# Reading an Antibody Interface, One Change at a Time

Target, a DUF3870 domain-containing protein from unclassified Phascolarctobacterium: MLDATQRSSVIFSAYAKLPSGITAYEVHKVIGVVVEIDMHTGRILQAECTLATKLASDFIAKMLVGYNMNDGLDELNAMIEKHYQASAKKAVLTAVRMLNDKFISHKNGEGIDYYD

Starting antibody, heavy and light variable domains: VH: EVQLQQSGPELVQPGASVKISCKTSGYNITSFKIHWVKQSHGKSLEWIGGINPKTGRTSYKQSFKDKATLTVDKSSSTAYMELNSLTSEDSAVYYCATLLGWYWGQGTLVTVSA VL: DILLTQSPAILSVSPGERVSFSCRASQSVVAALHWFQQRINGSPRLLIEYADLLDSGIPSRFSGSGSGTDFTLTINSVESEDIADYYCQQNFGDPYTFGSGTKLEIK

Predicted complex (target, then binder):
């Protein structure tokens, strides 16, 4: 039983401002995207977001779970652009970019040896 | 209008190598990983590996690590897979595909002569 | 490796019938399960990604459901153009894997 490998995960969060005058903005002002990443593999293990409805939040989260952050953002952005045709789309894309920046910074700044 | 155009059929002898090309058009090759998939006659599809064209990072199914080599030439928008030490078990149609299979090449038949 | 088991191997139905294709994963892939169609002499064609998201240009008679380990592709009224092999594929874990396929025949 190798519980130590289960402890290599890190939680990252990012919050992006919604455009004023849309429904989600009137409820939350920002959206949050929170991911737990296995730093050994770079894969997202869990994801949540704070879009106005559970349907929208779960919709985005399912595309995040399993995604390998070592692959960069272009593929993830393309999937979101393809499937999420809602007014909060730009805020979601911005939050994902901020998560990627935090993931890269954490990976590079800790000196941890990540196996690819 | 995205297209993945693969090189033509190969008839090769056992022990030889072959290099299959996958020329992309209609998008920037650095935007998406290129995946390679094997389909033997009468059998299912088998993922060989993938390459991130922006970084050059590769991943391979373990059984293909010593068989296949994936590369990309960004200037020609072309991905390559080289298969070495060919045997009859390597006779198959080989596909390149982007993303989750949003776009597939037409396939390249490799036949290793007996 | 995450094994994807498709059943049955062959489905033989009449035009207009509703059919379902089963794909079972040996461990959870959450929703990272995708469905492909391959007609004779053709390349694979994406039908559904993330278990239930229909790809652009795919007829609405196709649908997907499931999460975790059990997934279903459904055609609610089979047409003659649907004669093909159908594969599930997961990209949750390395290596990516495909199911063995289900052949759809139409009488």
């Amino acid at each position: 039983m190798l519980d130590a490998t289960q402890r290599s995960s890190v939680i990252f969060s990012a919050y992006a401002k919604l455009p004023s005058g849309i429904t989600a903005y009137e409820v939350h002002k920002v959206i949050g995207v929170v991911v737990e990443i296995d730093m050994h593999t770079g894969r997202i293990l869990q994801a949540e977001c704070t879009l106005a409805t559970k349907l929208a939040s779960d919709f985005i989260a399912k595309m995040l779970v399993g995604y390998n952050m070592n692959d960069g953002l272009d593929e993830l952005n393309a999937m979101i652009e393809k499937h999420y045709q809602a007014s909060a789309k730009k805020a979601v894309l911005t939050a994902v970019r901020m998560l990627n920046d935090k993931f890269i910074s954490h990976k590079n700044g800790e000196g941890i040896d990540y196996y690819d | 209008e995205v297209q993945l155009q693969q090189s033509g059929p190969e008839l090769v002898q056992p022990g030889a190598s072959v290099k299959i090309s996958c020329k992309t058009s209609g998008y920037n090759i650095t935007s998406f990983k290129i995946h390679w998939v094997k389909q033997s006659h009468g059998k299912s599809l088998e993922w060989i590996g993938g390459i991130n064209p922006k970084t050059g990072r590769t991943s391979y199914k373990q059984s293909f690590k010593d068989k296949a080599t994936l590369t990309v030439d960004k200037s020609s928008s072309t991905a390559y897979m080289e298969l070495n030490s060919l045997t009859s078990e390597d006779s198959a149609v080989y596909y390149c595909a982007t993303l989750l299979g949003w776009y597939w090449g037409q396939g390249t038949l490799v036949t290793v002569s007996a | 490796d995450i094994l994807l088991t498709q059943s049955p191997a062959i489905l033989s139905v009449s035009p207009g019938e509703r059919v379902s294709f089963s794909c079972r994963a040996s461990q959870s892939v959450v929703a990272a399960l995708h469905w492909f169609q391959q007609r004779i002499n053709g390349s694979p064609r994406l039908l559904i990604e993330y278990a239930d998201l229909l790809d652009s240009g795919i007829p609405s008679r196709f649908s997907g459901s499931g999460s975790g380990t059990d997934f279903t592709l459904t055609i609610n009224s089979v047409e003659s153009e649907d004669i093909a092999d159908y594969y599930c594929q997961q990209n949750f874990g390395d290596p990516y894997t495909f199911g063995s396929g289900t052949k759809l025949e139409i009488k």

Computation alone decided whether each change strengthens, weakens or preserves binding, and the structures are computed too; nothing here is measured. Residues are numbered sequentially along each chain.

## Trial 1: light Y50A and light D55Q

Q: Both positions lie in CDR-L2. Light Tyr50 packs against the target's Met63 and Met79, and light Asp55 forms a salt bridge with the target's Lys82. What happens when they become alanine and glutamine?

A: The changes are predicted to diminish binding by a large margin, and the baseline stays. The model no longer places the antibody confidently, so there are no new contacts to read. A likely reason is that alanine is too small to cover the methionines while glutamine lacks the charge to pair with lysine, though the trial cannot separate the two.

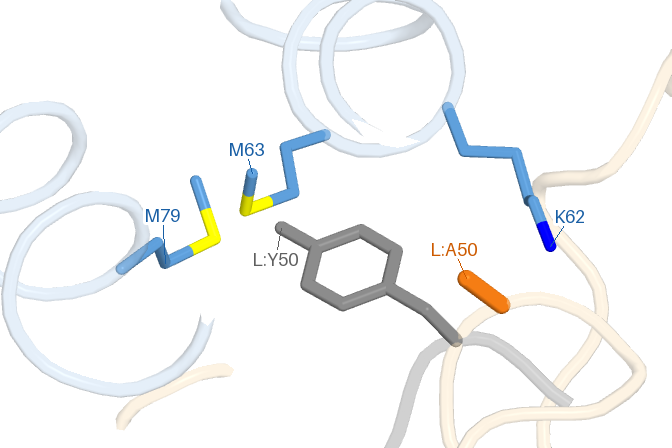
Light Y50A, with the old side chain in gray, the new one in orange and the target's Lys62, Met63 and Met79 in blue. These views use one predicted model apiece and draw its polar contacts as dashes; the text goes by what most predictions agree on, which may be fewer bonds.

## Trial 2: heavy L99F, heavy L100S, heavy W102S and light L53I

Q: Three changes fall in CDR-H3. Heavy Leu99 only grazes the target's Glu75, Leu100 packs on Met79, and Trp102 covers Ala78, Met79 and Lys82. In CDR-L2, light Leu53 packs on Phe59, Lys62 and His83. Do the four replacements hold the surface?

A: The set underperforms in silico, so the baseline stands. Heavy Ser100 gains a hydrogen bond to Glu75, but Ser102 hardly reaches Lys82, Phe99 finds no steady contact, and light Ile53 loses His83. The loss of tryptophan's broad hydrophobic surface is a plausible cause, not an isolated one.

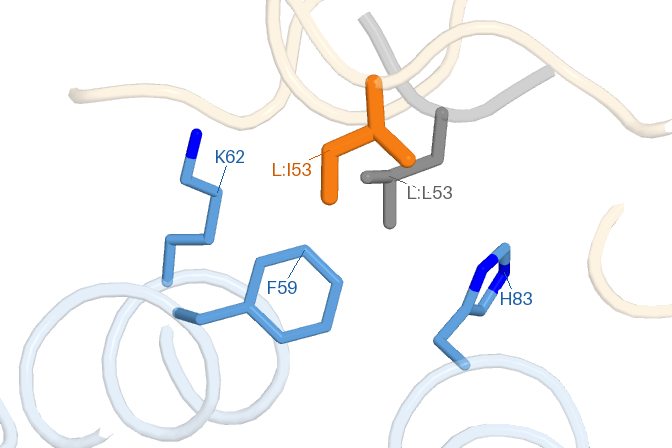
Light L53I beside the target's Phe59, Lys62 and His83.

## Trial 3: heavy S31T and heavy F32S

Q: In CDR-H1, heavy Ser31 lightly touches the target's Asp74 and Glu75, while Phe32 packs on Glu75 and Ala78. Can this loop give up its aromatic ring?

A: The predicted effect is strongly negative, and neither change is kept. No trustworthy placement remains to show new contacts. Serine's small, polar side chain probably cannot replace the packing of phenylalanine, although S31T came along with it.

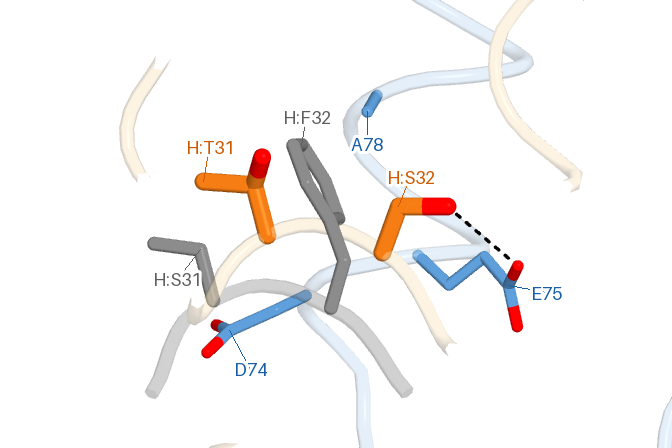
Heavy F32S and heavy S31T near the target's Asp74, Glu75 and Ala78.

## Trial 4: heavy L99F and light V30Y

Q: Heavy Leu99, in CDR-H3, grazes the target's Glu75. Light Val30, in CDR-L1, packs on the target's Val65. What do two aromatic side chains do here?

A: They are predicted to boost binding, and both join the baseline. Heavy Phe99 now packs on Glu75 and Met79, and light Tyr30 keeps its packing on Val65. The larger rings may bury more surface, but the pair shares the credit.

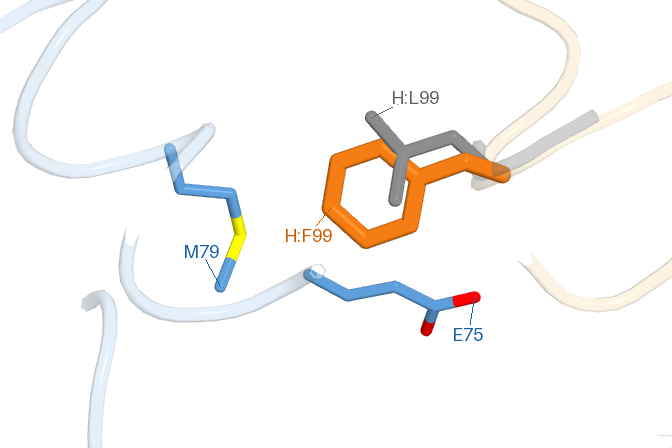
Heavy L99F beside the target's Glu75 and Met79.

## Trial 5: heavy R57I and light D94E

Q: Heavy Arg57, in CDR-H2, forms a salt bridge with the target's Asp71. Light Asp94, in CDR-L3, forms one with the target's Arg43. One change removes a charge; the other keeps it on a longer side chain. Does binding suffer?

A: Binding is predicted to stay about level, so the baseline is unchanged. Neither heavy Ile57 nor light Glu94 makes a steady contact. The contacts do not explain why losing two salt bridges costs so little.

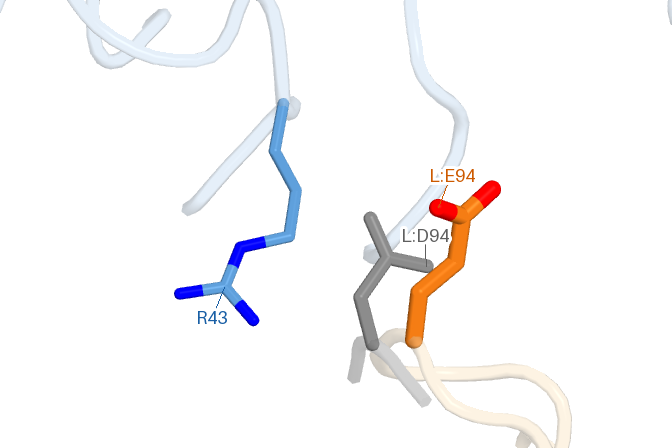
Light D94E near the target's Arg43.

## Trial 6: heavy F99E and light N91Y

Q: Heavy Phe99 packs on the target's Glu75 and Met79. Light Asn91, in CDR-L3, just brushes Arg43. What if the first becomes acidic and the second aromatic?

A: A large predicted loss follows, and the baseline stays. The antibody has no reliable modelled placement. Heavy Glu99 would put a negative charge near the target's own Glu75, which likely repels it; the contribution of light Tyr91 remains unknown.

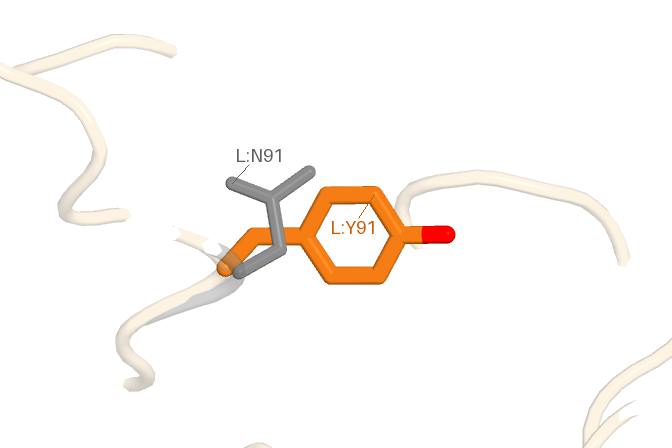
Light N91Y laid onto the earlier design's pose, with no target residue close enough to be drawn.

## Trial 7: light L53S and light L54S

Q: Two neighboring leucines in CDR-L2 become serine. Light Leu53 packs on the target's Phe59, Lys62 and His83; Leu54 only skims His83. How much does that greasy contact matter?

A: No clear difference is predicted, so the leucines remain in the baseline. Light Ser53 swaps its packing for a hydrogen bond to Lys62, which may offset the loss, and Ser54 still skims His83.

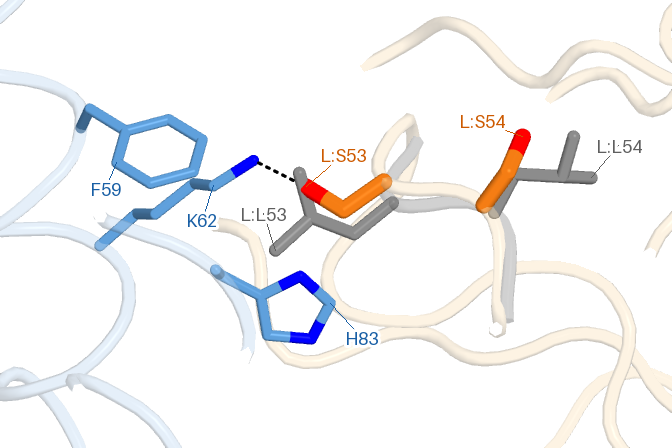
Light L53S and light L54S beside the target's Phe59, Lys62 and His83.

## Trial 8: light F92I and light D94G

Q: In CDR-L3, light Phe92 packs on the target's Gly66 and its backbone hydrogen-bonds to Arg43. Asp94 holds Arg43 by a salt bridge. Can both side chains shrink?

A: The pair is predicted to destabilize the complex, and the baseline stands. Light Ile92 keeps both of its predecessor's contacts, while Gly94 makes none that last. The lost salt bridge is an obvious suspect, yet D94E also lost it without a clear penalty, so the cause stays open.

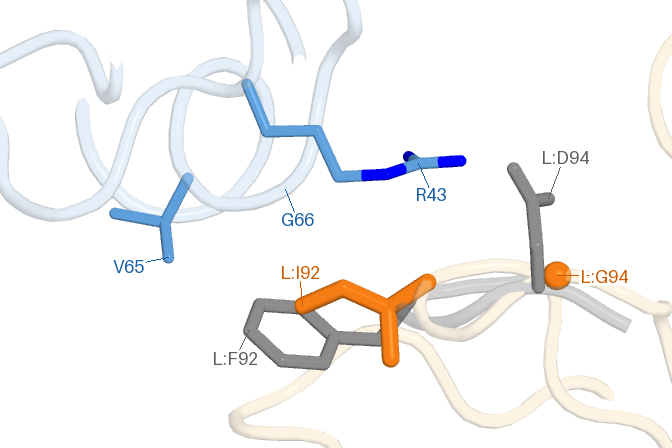
Light F92I and light D94G near the target's Arg43, Val65 and Gly66.

## Trial 9: light Y50F and light F92L

Q: Light Tyr50 packs on the target's Met63 and Met79. Light Phe92 packs on Gly66, with a backbone hydrogen bond to Arg43. One change removes a hydroxyl; the other trades a ring for a branched chain. Which way does the balance tip?

A: The pair outperforms the baseline in silico and replaces it. Light Phe50 keeps both methionines, adds packing on Lys62 and gains a backbone hydrogen bond to it. Light Leu92 shifts to Val65, and the unchanged light Tyr30 now also packs on Lys62. A less polar ring plausibly suits the methionines, but the gain belongs to the pair.

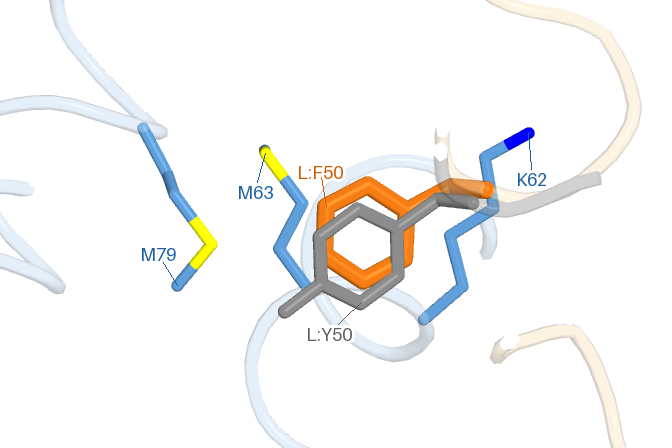
Light Y50F beside the target's Lys62, Met63 and Met79.

## Trial 10: heavy F32Q, heavy L100I, light L53P and light D94E

Q: Heavy Phe32 packs on the target's Glu75 and Ala78, and heavy Leu100 grazes Met79. Light Leu53 packs on Phe59, Lys62 and His83, and light Asp94 pairs with Arg43. Can the interface absorb all four changes?

A: The predicted loss is large, and none is adopted. No confident placement survives. Polar glutamine is a poor substitute for an aromatic ring, which may contribute, but four simultaneous changes hide the main cause.

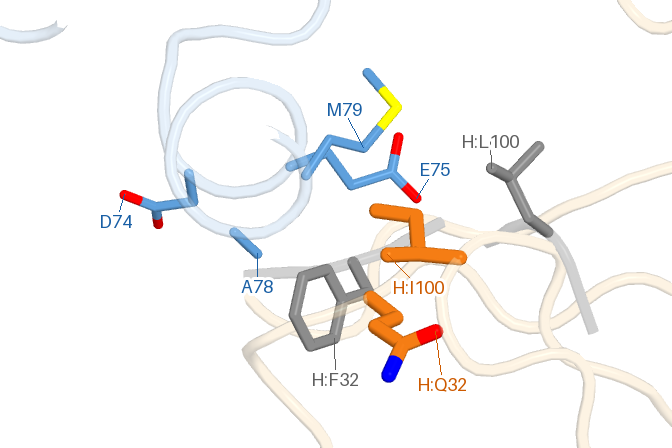
Heavy L100I and heavy F32Q near the target's Asp74, Glu75, Ala78 and Met79.

## Trial 11: heavy F99W, light Y30F, light L53E and light D94N

Q: Heavy Phe99 packs on the target's Glu75 and Met79; light Tyr30 packs on Lys62 and Val65. Light Leu53 covers Phe59, Lys62 and His83, and light Asp94 pairs with Arg43. Two aromatics stay aromatic, one leucine becomes charged and one aspartate turns neutral. What follows?

A: The predicted effect is strongly negative, so the baseline remains. With no dependable modelled placement, the contacts cannot show which change is to blame.

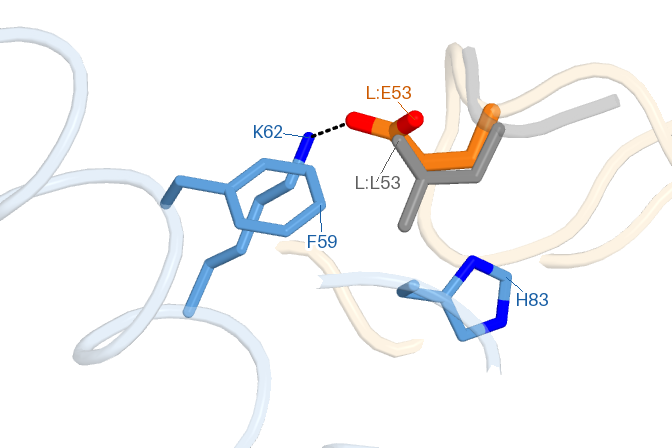
Light L53E beside the target's Phe59, Lys62 and His83.

## Trial 12: heavy T55N and light D55E

Q: Heavy Thr55, in CDR-H2, has no steady contact. Light Asp55, in CDR-L2, forms a salt bridge with the target's Lys82. Does a larger polar group, or a longer acid, help?

A: Predicted binding is about the same, and the baseline is kept. Heavy Asn55 just reaches the target's Asn70, and light Glu55 preserves the salt bridge, as its matching charge would suggest.

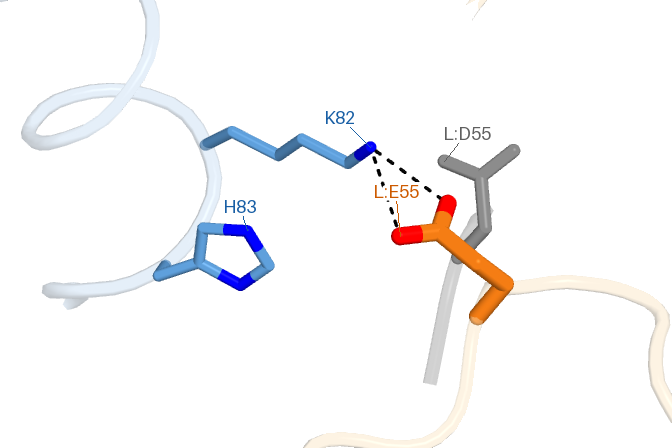
Light D55E near the target's Lys82 and His83.

## Trial 13: heavy S31Y and light Y30I

Q: Heavy Ser31 lightly touches the target's Asp74 and Glu75. Light Tyr30 packs on Lys62 and Val65. What if the aromatic ring moves, in effect, from the light chain to the heavy?

A: This exchange is predicted to diminish binding, and the baseline holds. Heavy Tyr31 packs on Asp74, but light Ile30 loses Lys62 and only brushes Val65. The smaller, nonaromatic side chain probably covers too little surface.

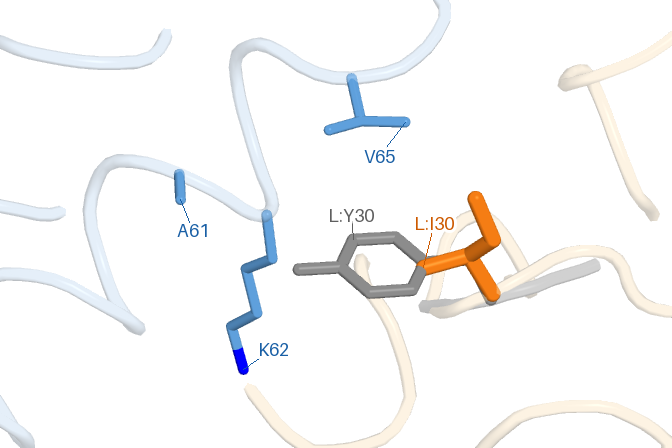
Light Y30I near the target's Ala61, Lys62 and Val65.

## Trial 14: heavy T30W, heavy L100I, light L53G and light L92E

Q: Heavy Thr30, in CDR-H1, brushes the target's Asp74, and heavy Leu100 brushes Met79. Light Leu53 packs on Phe59, Lys62 and His83, and light Leu92 on Val65. Is there room for these four?

A: The set falls far behind in silico and is dropped, again without a confident placement. Light Glu92 would bring a charge to a spot where leucine packs on hydrophobic Val65, a plausible but unisolated problem.

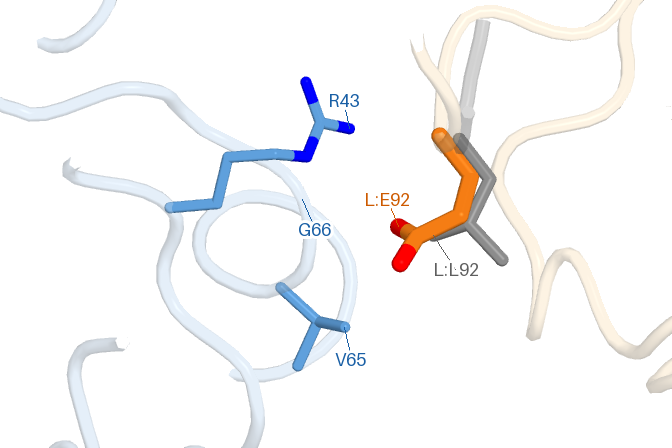
Light L92E near the target's Arg43, Val65 and Gly66.

## Trial 15: light A32S and light D55E

Q: Light Ala32, in CDR-L1, has no steady contact, while light Asp55 pairs with the target's Lys82. Do these two conservative changes matter together?

A: No clear change is predicted, so the baseline stays. Light Ser32 barely meets Val65, and Glu55 keeps the salt bridge, consistent with its unchanged charge.

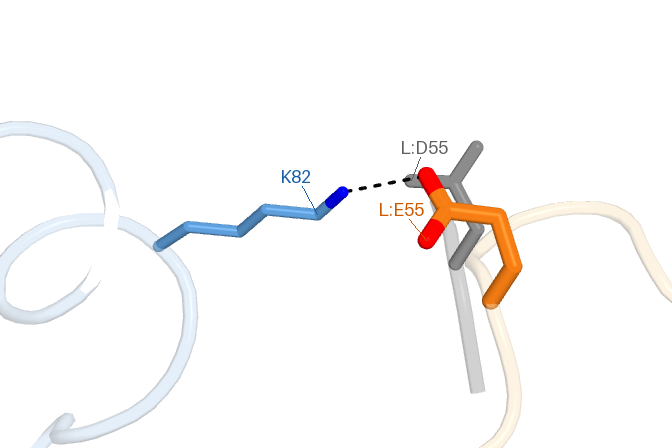
Light D55E beside the target's Lys82.

## Trial 16: heavy T30H and heavy K33H

Q: Heavy Thr30 brushes the target's Asp74. Heavy Lys33, also in CDR-H1, packs on Asp71 and Glu75, with a salt bridge to Asp71 and a backbone hydrogen bond to Glu75. Can histidine do lysine's work?

A: The prediction is roughly neutral, and the baseline keeps its lysine. Heavy His33 loses the salt bridge but retains the packing and backbone bond, and adds another hydrogen bond to Glu75, which may compensate. His30 still only brushes Asp74.

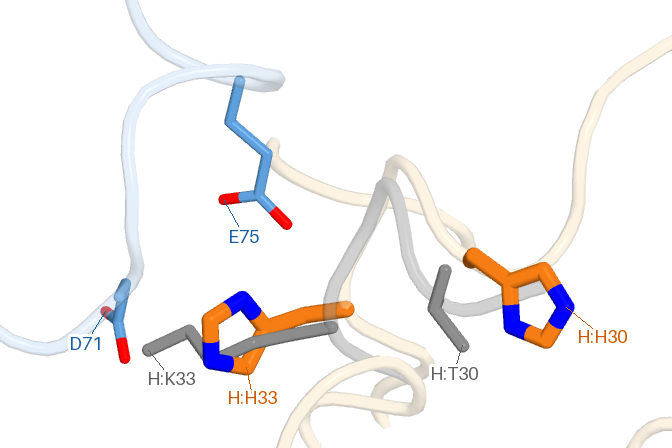
Heavy K33H and heavy T30H near the target's Asp71 and Glu75.

## Trial 17: heavy T55N, heavy T58I, light A32S and light D55E

Q: Heavy Thr55 and Thr58, both in CDR-H2, and light Ala32 lack steady contacts; light Asp55 pairs with the target's Lys82. Three of these changes have appeared before in pairs. What does the full set do?

A: It is predicted to stabilize the complex, and all four changes enter the baseline. Heavy Asn55's side chain now hydrogen-bonds to the backbone of Asn70, light Glu55 keeps its salt bridge, and light Ser32 grazes Val65. The new hydrogen bond may help. Heavy Ile58 touches nothing steadily, so its role is unexplained.

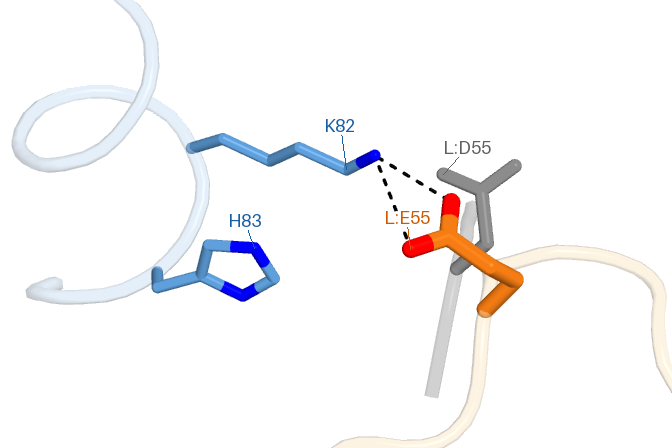
Light D55E near the target's Lys82 and His83.

## Trial 18: heavy F99Y and light D52L

Q: Heavy Phe99 packs on the target's Glu75 and Met79. Light Asp52, in CDR-L2, forms a salt bridge with Lys62. What if the ring gains a hydroxyl and the acid becomes greasy?

A: A predicted loss results, and the baseline stays. Heavy Tyr99 keeps the same packing, whereas light Leu52 scarcely touches Lys62. The missing charge pair is the likelier reason, though the changes were not tested apart.

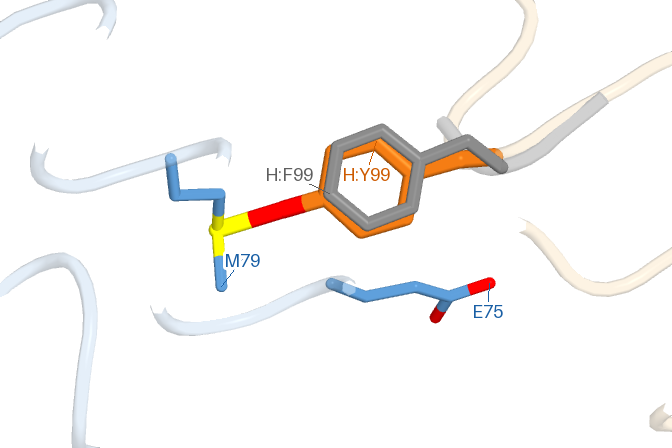
Heavy F99Y beside the target's Glu75 and Met79.

## The final design

The best design is the one from trial 17, predicted to be far better than the start. It carries heavy T55N, T58I and L99F, and light V30Y, A32S, Y50F, D55E and F92L. Its modelled interface is moderately confident.

Final antibody: VH: EVQLQQSGPELVQPGASVKISCKTSGYNITSFKIHWVKQSHGKSLEWIGGINPKNGRISYKQSFKDKATLTVDKSSSTAYMELNSLTSEDSAVYYCATFLGWYWGQGTLVTVSA VL: DILLTQSPAILSVSPGERVSFSCRASQSVYASLHWFQQRINGSPRLLIEFADLLESGIPSRFSGSGSGTDFTLTINSVESEDIADYYCQQNLGDPYTFGSGTKLEIK

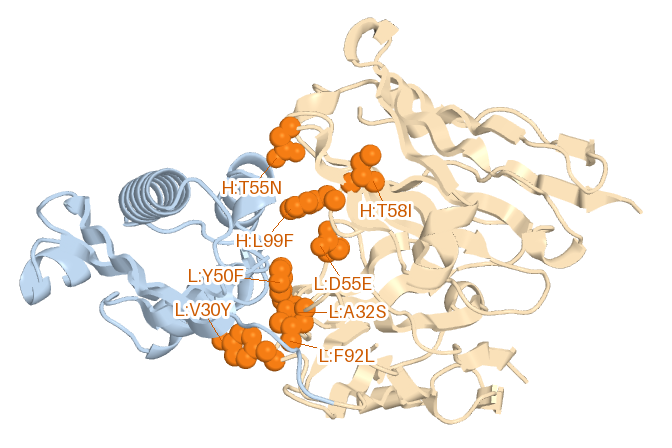
The whole final complex, with the target in pale blue, the binder in pale orange and the side chains that differ from the start as orange spheres.

## What this target wants from a binder

The predictions favor a hydrophobic core ringed by matched charges. Against the target's Glu75, Ala78 and Met79, the heavy chain does best with aromatics at 32, 99 and 102. Phenylalanine is the best-supported choice at 99: glutamate, tryptophan and tyrosine all sit in losing sets. On the light chain, Tyr30 and Phe50 suit the surface around Lys62, Val65 and the methionines, and Leu92 suits Val65.

The target's lysines call for acids: light Asp52 for Lys62, and aspartate or glutamate at light 55 for Lys82. Heavy Lys33 answers Asp71, though histidine seems tolerated, and heavy Asn55 can reach the backbone of Asn70. Not every salt bridge appears essential, since heavy R57I with light D94E cost little.

What to avoid is less certain, because changes came in groups. Polar replacements at heavy 32, alanine at light 50, and proline, glutamate or glycine at light 53 all appear in sets with large predicted losses, yet serine at light 53 was tolerated.